# Fitting a minibinder to a nitroreductase family protein

The surface this binder covers has two characters. On one side, helices and a neighboring loop present leucines, valines and a phenylalanine. On the other, loops offer charged side chains, prolines and backbone groups available for hydrogen bonding. The target is a nitroreductase family protein, and its partner is a helical minibinder of 67 residues.

Target sequence: MEFRDVLQNRRSVREYQDTPIESQTVQSLIDAAILAPSAVNSQPWEFWVVLGRQRIDDLSDRAKTWLVEKVAHNPTAEAGQQRQFLATPKLSLLYHAPVLVLVAAKSFEKQASEDCCLTALSLMLSARDSGIGTCWIGLTRPWFNLAATKIELGIPETDNVVAPLVLGYPKEWPEAPGRNPAVIHWVP

Starting binder sequence: MSMLEIIKKQIKEIEEQIDKHELKTYRQQTLYDAYLQALIDGKAQEFLDMVKAMNTKELKKYLVQFN

In silico complex, binder last:
């Protein structure tokens, strides 16, 4: 695929096939992602890969329950009932994806998180070039940064999870969103 | 009404909009995500009122922005 076609045709995909992505394919996407620039070539990113829909669905349900409980200000037995009600297939944060990649910065410094945004975009563009759909699940970022979640996943507490990305072969490619013309201020 | 009961009611109303406008699965998921973001922002009822005021064409045009 031509590079401009990759830019044009990248989408946030929210419906995936059951078809798994091989770990070697995920590795190839990450190998492309790390070609992104970083301040002083520091490469401050790490990639935490979860393979398997069942594991990802469990993380999704727990993240969703936590987010709703936080809004309700009440982590109670009612939260367990709420999680069960809200865990229907139609309300999934991670879209039943077969792969989750957490792009994490080695520190909470602002520059390291900016560098992680660049490698995350490079990963998403490389996925589109290979016919793989992605979506950046910003709503789950606070949950993935909880100490308990990091301990479970083996993520150092000093790491900052920046981009929770889901990957999968799409059931179909979504329609293109429009783009407004760029607002450009040419400074003399 | 408890916050839990409010959220249950709002989710039921979202499902009614899905049925009313016959939204495809990916649009359904987009609508749920937008609701959850609005809930986190403390604007869930405002968001729901906006969606309920839309016809099918308007709602689909709104949702396509998240693709």
């Amino acid at each position: 695929m031509e590079f401009r076609d990759v830019l044009q045709n990248r989408r946030s995909v929210r419906e995936y096939q059951d078809t798994p992505i091989e770990s070697q394919t995920v590795q190839s996407l990450i190998d492309a992602a790390i070609l992104a620039p970083s301040a002083v070539n520091s490469q401050p990113w790490e990639f935490w890969v979860v393979l398997g829909r069942q594991r990802i669905d469990d993380l999704s349900d727990r993240a969703k329950t936590w987010l709703v409980e936080k809004v309700a200000h009440n982590p109670t037995a009612e939260a367990g009932q709420q999680r069960q009600f809200l865990a229907t297939p139609k309300l999934s944060l991670l879209y039943h994806a077969p792969v989750l990649v957490l792009v994490a910065a080695k520190s909470f410094e602002k520059q390291a998180s900016e560098d992680c945004c660049l490698t995350a975009l490079s990963l998403m563009l490389s996925a589109r070039d290979s016919g793989i759909g992605t979506c950046w699940i910003g709503l789950t970022r606070p949950w993935f940064n909880l100490a308990a979640t990091k301990i479970e996943l083996g993520i150092p507490e000093t790491d900052n999870v920046v981009a929770p990305l889901v990957l999968g072969y799409p059931k179909e490619w979504p329609e293109a969103p429009g783009r407004n013309p760029a607002v450009i201020h040419w400074v003399p | 009404m408890s916050m839990l009961e409010i959220i249950k009611k709002q989710i039921k109303e979202i499902e009614e909009q899905i049925d009313k406008h016959e939204l495809k699965t990916y649009r359904q998921q987009t609508l749920y995500d937008a609701y959850l973001q609005a809930l986190i922002d403390g604007k869930a009822q405002e968001f729901l009122d906006m969606v309920k005021a839309m016809n099918t064409k308007e709602l689909k045009k709104y949702l396509v922005q998240f693709n």

All structures and outcomes here are computed predictions, not experimental measurements. In each round, a script makes one or more changes to the parent sequence, meaning the best design so far.

## Helix 2 and its neighbors

Round 1. Would you estimate that T30W improves, impairs or maintains binding?

Prediction: It likely impairs binding. Thr30, in the binder's second helix, only grazes target Arg14. With tryptophan there, the binder has no reliable modelled position on the target. The large ring may lack room where the small threonine fits, and the parent sequence stays.

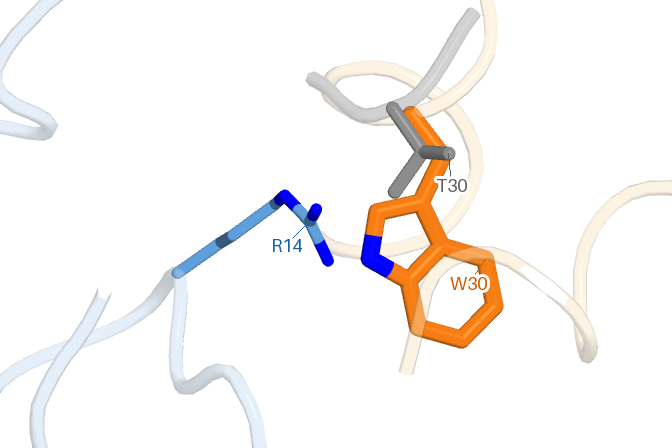
T30W beside target Arg14, with the old side chain in gray, the new one in orange and the target residue in blue. Only one of the repeated predictions is pictured each time, with dashes for its possible hydrogen bonds; a bond that most other predictions lack is treated as absent in the text.

Round 2. Do K8Y, I11V, D33W and L36K bring about stronger binding than the parent sequence has?

Prediction: No, binding is expected to weaken sharply. In the parent, Lys8 and Ile11 of helix 1 rest against target Phe85. In helix 2, Asp33 forms a salt bridge with target Arg14 and a hydrogen bond to target Tyr95, while Leu36 meets target Leu93.

The variant cannot be placed with confidence. Removing a charge pair and putting lysine against a leucine are both plausible costs, but neither is tested alone.

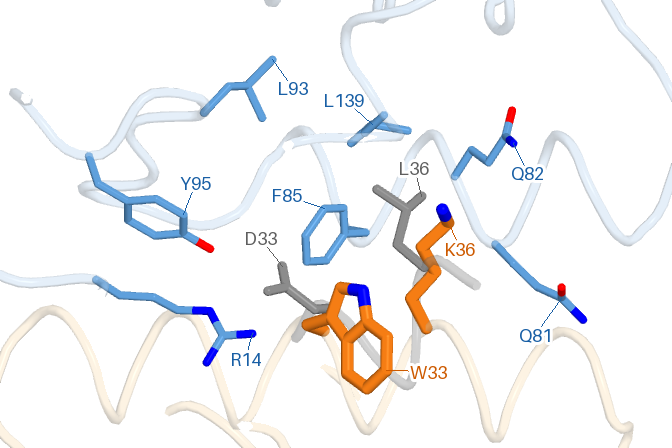
L36K and D33W, with target residues including Arg14, Phe85, Leu93 and Tyr95.

## The C-terminal end and the first two helices

Round 3. Could Q65L boost the binder's affinity for the target?

Prediction: No, it likely reduces binding. Binder Gln65, in helix 4, brushes target Pro177 and Gly178, and leucine keeps only a faint touch on the proline. A polar side chain may suit this edge better, though such light contacts do little to explain the loss.

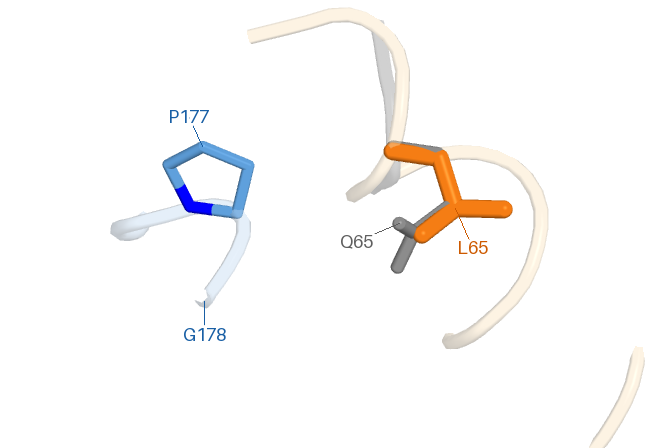
Q65L near target Pro177 and Gly178.

Round 4. Does the variant with I7Y, Q28W, T30D and Y32M show enhanced affinity over the parent sequence?

Prediction: No, its computed affinity is greatly diminished. Binder Tyr32 originally lies against target Lys90 and Leu91. Binder Ile7 skims target Val68, Gln82 and Leu86, while the binder's Thr30 makes little contact and its Gln28 none that lasts. No dependable complex emerges afterward. Added bulk or the loss of the ring at position 32 could be responsible.

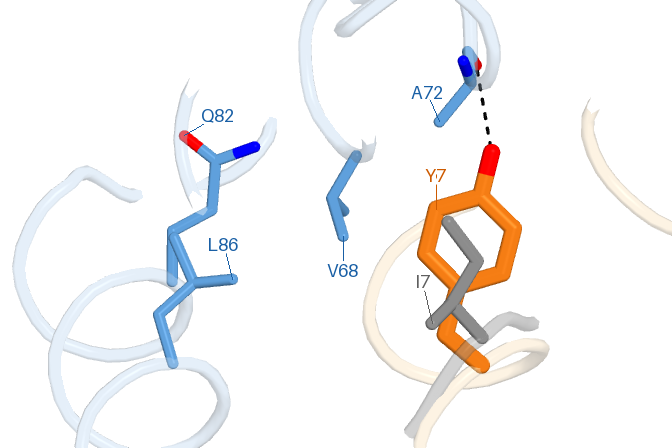
I7Y among target Val68, Ala72, Gln82 and Leu86.

Round 5. In what direction, if any, would L4I, I7F, K8R and F66E move binding?

Prediction: Steeply downward. In the parent, Leu4 leans on target Glu78 and Gln82, Lys8 leans on target Phe85, and Ile7 sits at the fringe. In helix 4, the backbone of Phe66 hydrogen-bonds to target Arg14. The variant's placement is uncertain, and with both ends of the binder altered, the cause cannot be assigned.

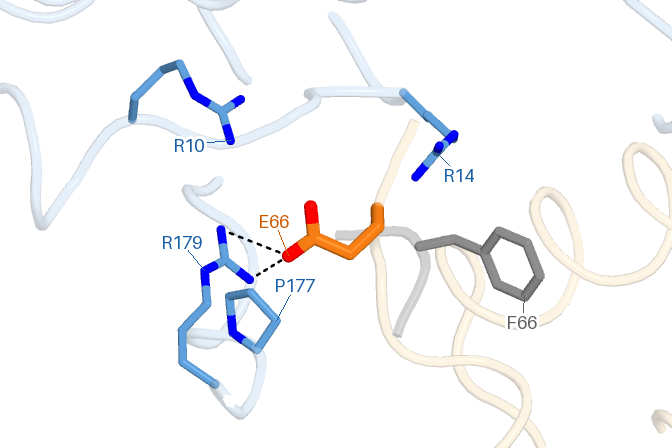
F66E with target Arg10, Arg14, Pro177 and Arg179.

Round 6. Is the F66L variant predicted to bind the target more strongly?

Prediction: No, it appears to bind more weakly. The backbone hydrogen bond from binder position 66 to target Arg14 fades to a glancing contact, and binder Asn67 loses its backbone pairing with target Ser12. New contacts, from binder Gln65 to target Gly178 and from binder Asn67 to target Pro177, do not make up the difference. The phenyl ring may help hold the tail in register, which would explain how a side chain can matter to a bond made by the backbone.

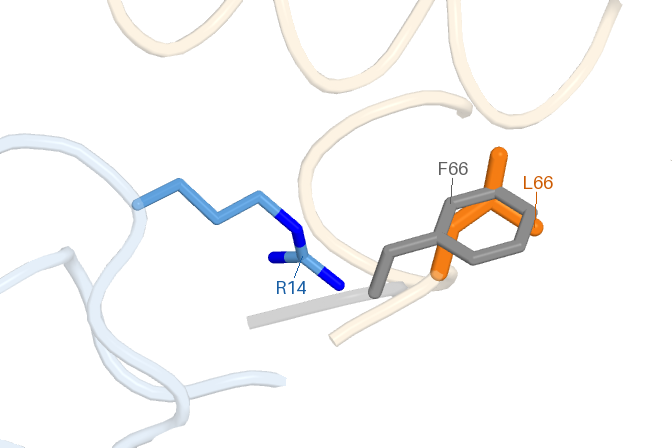
F66L beside target Arg14.

## The tip of helix 1

Round 7. Is L4S likely to improve, impair or maintain binding?

Prediction: It likely maintains binding. Serine gives up the packing of binder Leu4 against target Glu78 and Gln82 and finds no steady partner. A leucine lying on polar side chains may contribute little to begin with. A tie leaves the parent sequence in place.

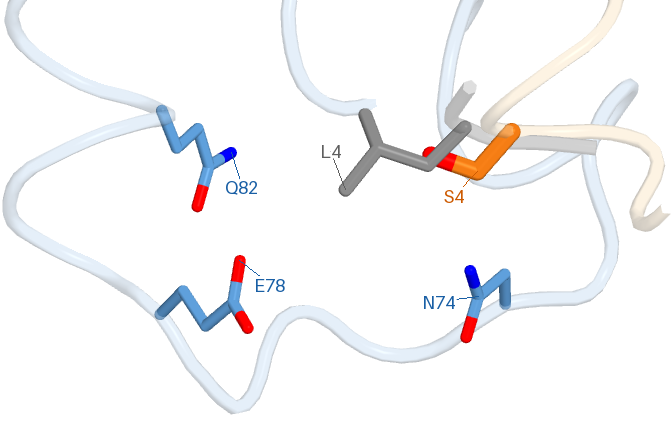
L4S near target Asn74, Glu78 and Gln82.

Round 8. Does M3I bring about stronger binding than that of the parent sequence?

Prediction: No, modelled binding roughly matches it. Methionine and isoleucine both sit against target Ala72, whose small methyl group seems to accept either nonpolar shape. The binder keeps Met3.

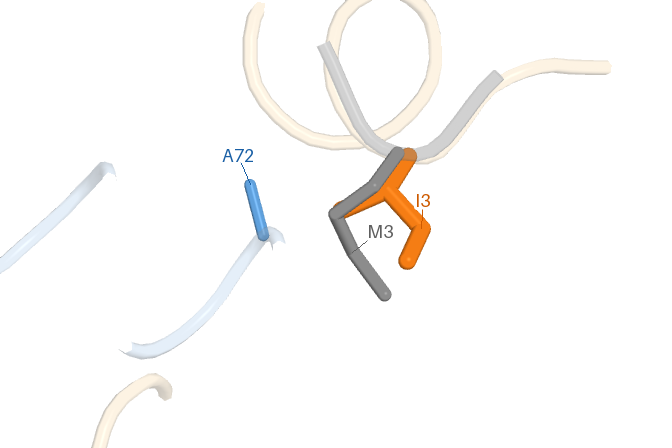
M3I beside target Ala72.

## The tail and the target's loops

Round 9. Could F66Q boost the binder's hold on the target?

Prediction: No, it likely reduces binding. The parent's backbone bond to target Arg14 gives way to a complex too uncertain to interpret. Both nonpolar leucine and polar glutamine fall short at binder position 66, suggesting that the ring's size or shape matters beyond its greasiness.

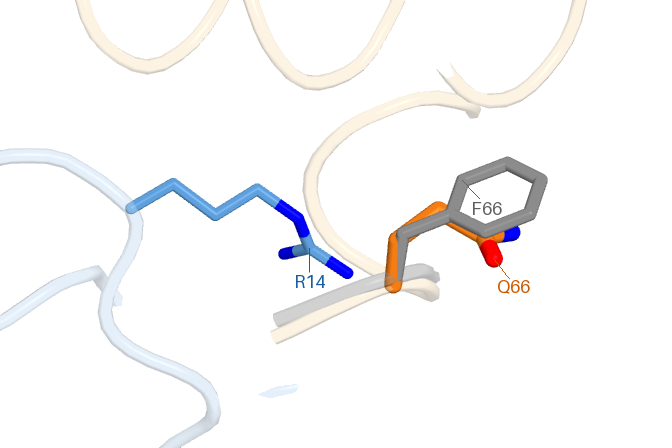
F66Q beside target Arg14.

Round 10. Does combining M3D, I7V, L39H and N67Q enhance affinity over the parent sequence?

Prediction: No, expected affinity falls a long way. The parent's Met3 and Leu39 cover target Ala72 and Val71, respectively. Its Asn67 bonds to the backbones of target Ser12 and Glu175 and rests on target Pro174. The variant has no trustworthy docking arrangement. Polar groups facing nonpolar spots could be costly, as could a longer terminal side chain, but these effects cannot be separated.

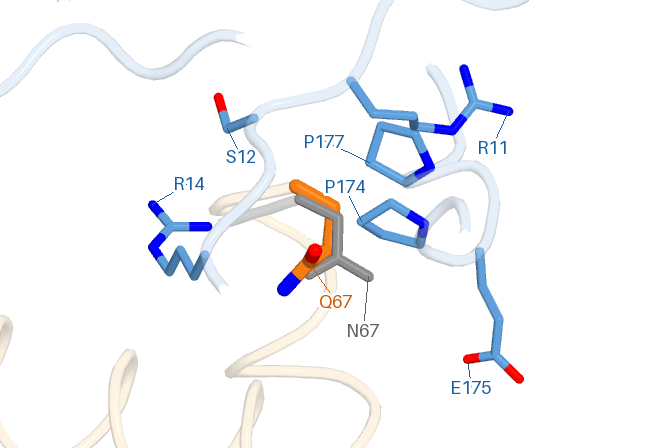
N67Q with target residues including Ser12, Arg14, Pro174 and Glu175.

## The two ends of helix 2

Round 11. Which way, if at all, would I40V move binding?

Prediction: Upward. Binder Ile40 touches target Leu67 and Val71, whereas valine touches target Leu67 and Leu139. Valine is still branched and nonpolar but has one carbon fewer, which may let this end of the helix settle more comfortably on the hydrophobic patch. I40V joins the parent sequence.

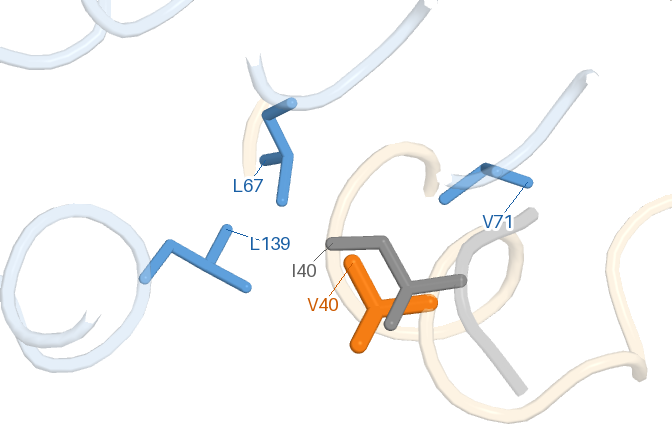
I40V among target Leu67, Val71 and Leu139.

Round 12. Is the Y26Q variant predicted to bind more strongly?

Prediction: Yes, it appears to. Binder Tyr26 lies against target Arg14, Glu172 and Pro174, with a backbone hydrogen bond to target Glu15. Glutamine keeps the packing on target Arg14 and Pro174, and hydrogen-bonds to the backbones of target Ser12 and Arg14. A slim, flexible amide plausibly suits this loop better than a ring does.

Elsewhere, binder Leu4 gains contact with target Ala72 and Asn74, while binder Val40 loses target Leu139, so the whole binder may shift a little. Y26Q is carried forward.

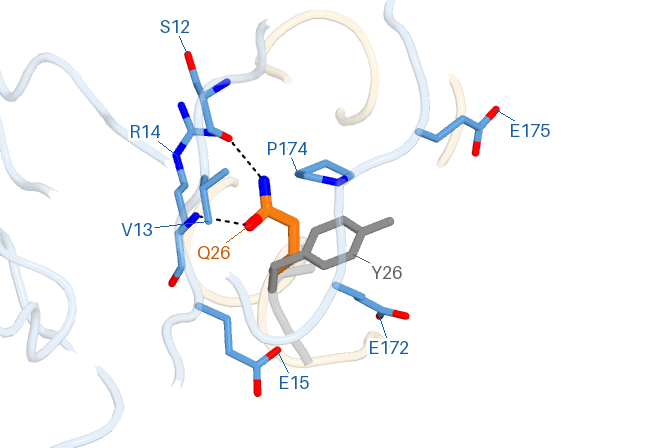
Y26Q with target residues including Ser12, Arg14, Glu15 and Pro174.

## Across helices 1, 2 and 4

Round 13. Would you expect Q37E, V64M, F66Y and N67Y to improve, impair or maintain binding?

Prediction: They likely impair it severely. Binder position 64 still meets target Glu175, and both new tyrosines preserve the bonds made by the tail's backbone. However, binder position 67 loses its hydrogen bond to the backbone of target Glu175, and position 37 loses its light touch on target Leu139.

Binder Gln26 also lets go of target Ser12, and binder Leu4 of target Ala72 and Asn74. A bulkier tail may disturb the nearby hydrogen bonds, though no single change can be blamed.

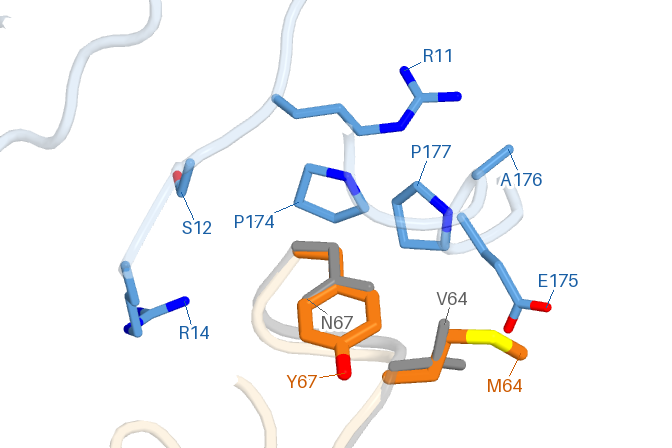
N67Y and V64M, with target residues including Ser12, Pro174 and Glu175.

Round 14. Do M3L, L4I, V40I and V64I bring about stronger binding?

Prediction: No, modelled binding weakens greatly. Binder position 3 stays on target Ala72, but position 4 retains only target Gln82, and position 64 slides from target Glu175 to Pro177. V40I reverses the change from round 11 and restores contact with target Val71.

Binder Glu15 gains a salt bridge to target Lys90, yet other contacts disappear, including binder Ile7 on target Val68 and the bond from binder Gln26 to target Ser12. Swaps that each look conservative can apparently add up to a poorer fit.

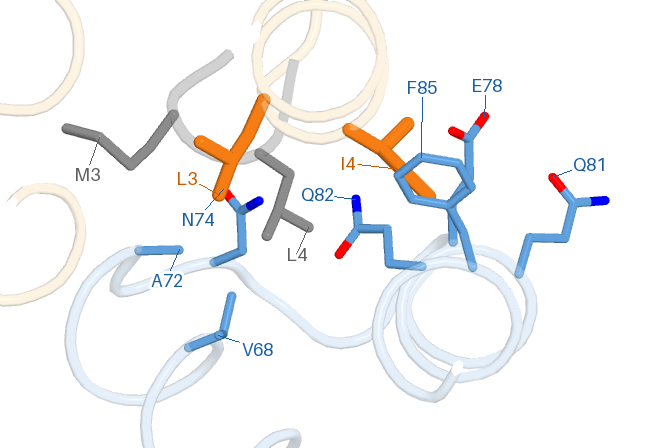
L4I and M3L, with target residues including Ala72, Asn74 and Gln82.

Round 15. Could M3K, I11L, T25I and Y32H boost affinity for the target?

Prediction: Yes, they likely boost binding. Binder Lys3 keeps the contact with target Ala72 and adds a hydrogen bond to target His73, as suits a hydrocarbon stem with a polar tip. Binder Leu11 settles on target Phe85, where the parent's Ile11 only skims target Leu86 and Leu91. Binder Ile25, like the threonine before it, rests on target Glu15.

Binder His32 keeps tyrosine's contact with target Leu91 and trades packing on target Lys90 for packing and a hydrogen bond with target Lys64. The binder's Ile18 and Gln29 also close onto target Leu91, and Gln29 bonds to the backbone of target Ser92. The credit belongs to the group, and all four changes enter the parent sequence.

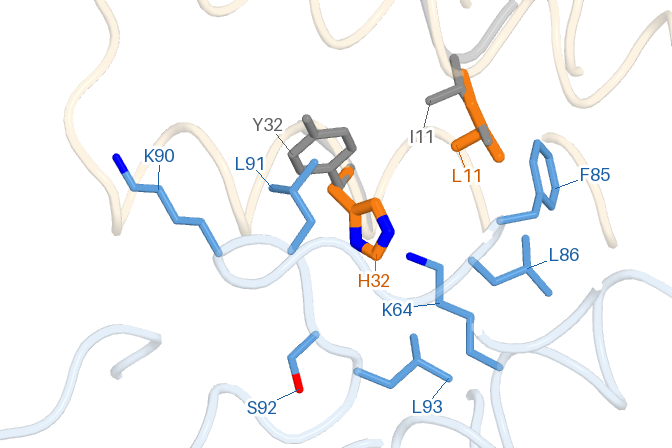
Y32H and I11L, with target residues including Lys64, Phe85, Lys90 and Leu91.

## The rim of the interface

Round 16. Does the K24T variant show enhanced affinity over the parent sequence?

Prediction: No, computed affinity is comparable. Neither lysine nor threonine in this binder loop makes lasting contact with the target. Binder Leu4 picks up target Phe85 without evident benefit, and the change is not kept.

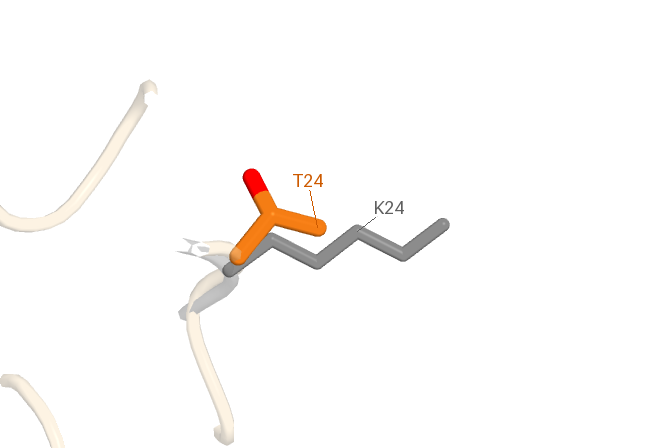
K24T, with no target residue close enough to be drawn.

Round 17. In what direction, if any, would V64R move binding?

Prediction: It stays about level. Like valine, arginine at this helix 4 position lies against target Glu175. It adds a salt bridge to that residue and a hydrogen bond to the backbone of target Ala176. The cost of shedding water and ordering a long side chain may cancel those gains. The binder keeps Val64.

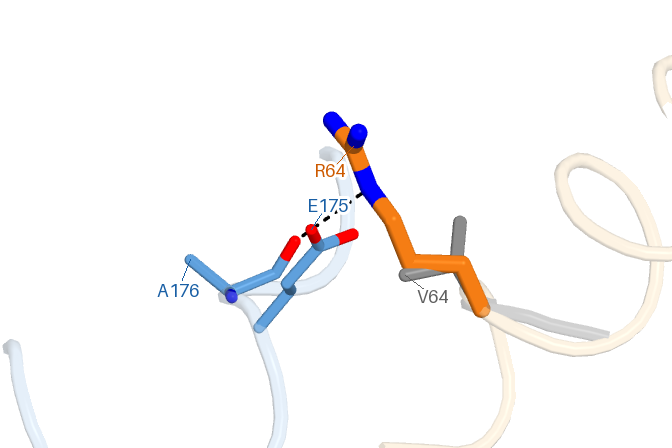
V64R beside target Glu175 and Ala176.

## What this surface wants from a binder

The best design carries M3K, I11L, T25I, Y26Q, Y32H and I40V. It is predicted to bind far better than the starting design, and its interface is modelled with confidence.

Final binder sequence: MSKLEIIKKQLKEIEEQIDKHELKIQRQQTLHDAYLQALVDGKAQEFLDMVKAMNTKELKKYLVQFN

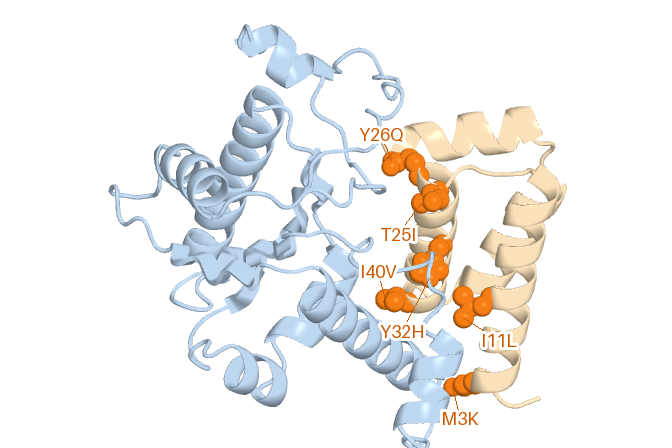
The whole final complex, with the target in pale blue, the binder in pale orange and side chains that differ from the start as orange spheres.

On the hydrophobic side, the predictions favor modest nonpolar side chains: binder Ile7 on target Val68 and Ala72, Leu11 on target Phe85, Leu36 on target Leu93, Leu39 on target Val71 and Val40 on target Leu67. Only the valine is supported by a change made alone. Around that patch, binder Lys3 and His32 combine packing with hydrogen bonding, although they arrive as part of a group.

Along the target's loops, the predictions favor polar groups that reach the backbone, most clearly glutamine at binder position 26. The binder's Gln29 and Asn67 play similar roles, and its Asp33 bonds to target Tyr95. Near the tail, Gln65 fares better than leucine, and Phe66 better than leucine or glutamine.

The predictions argue against tryptophan at binder position 30 and, less specifically, against remodelling the tail or several packing positions without preserving their fit. Positions 4, 24 and 64 each tolerate the single change tried, and even an added salt bridge at the rim brings no predicted gain.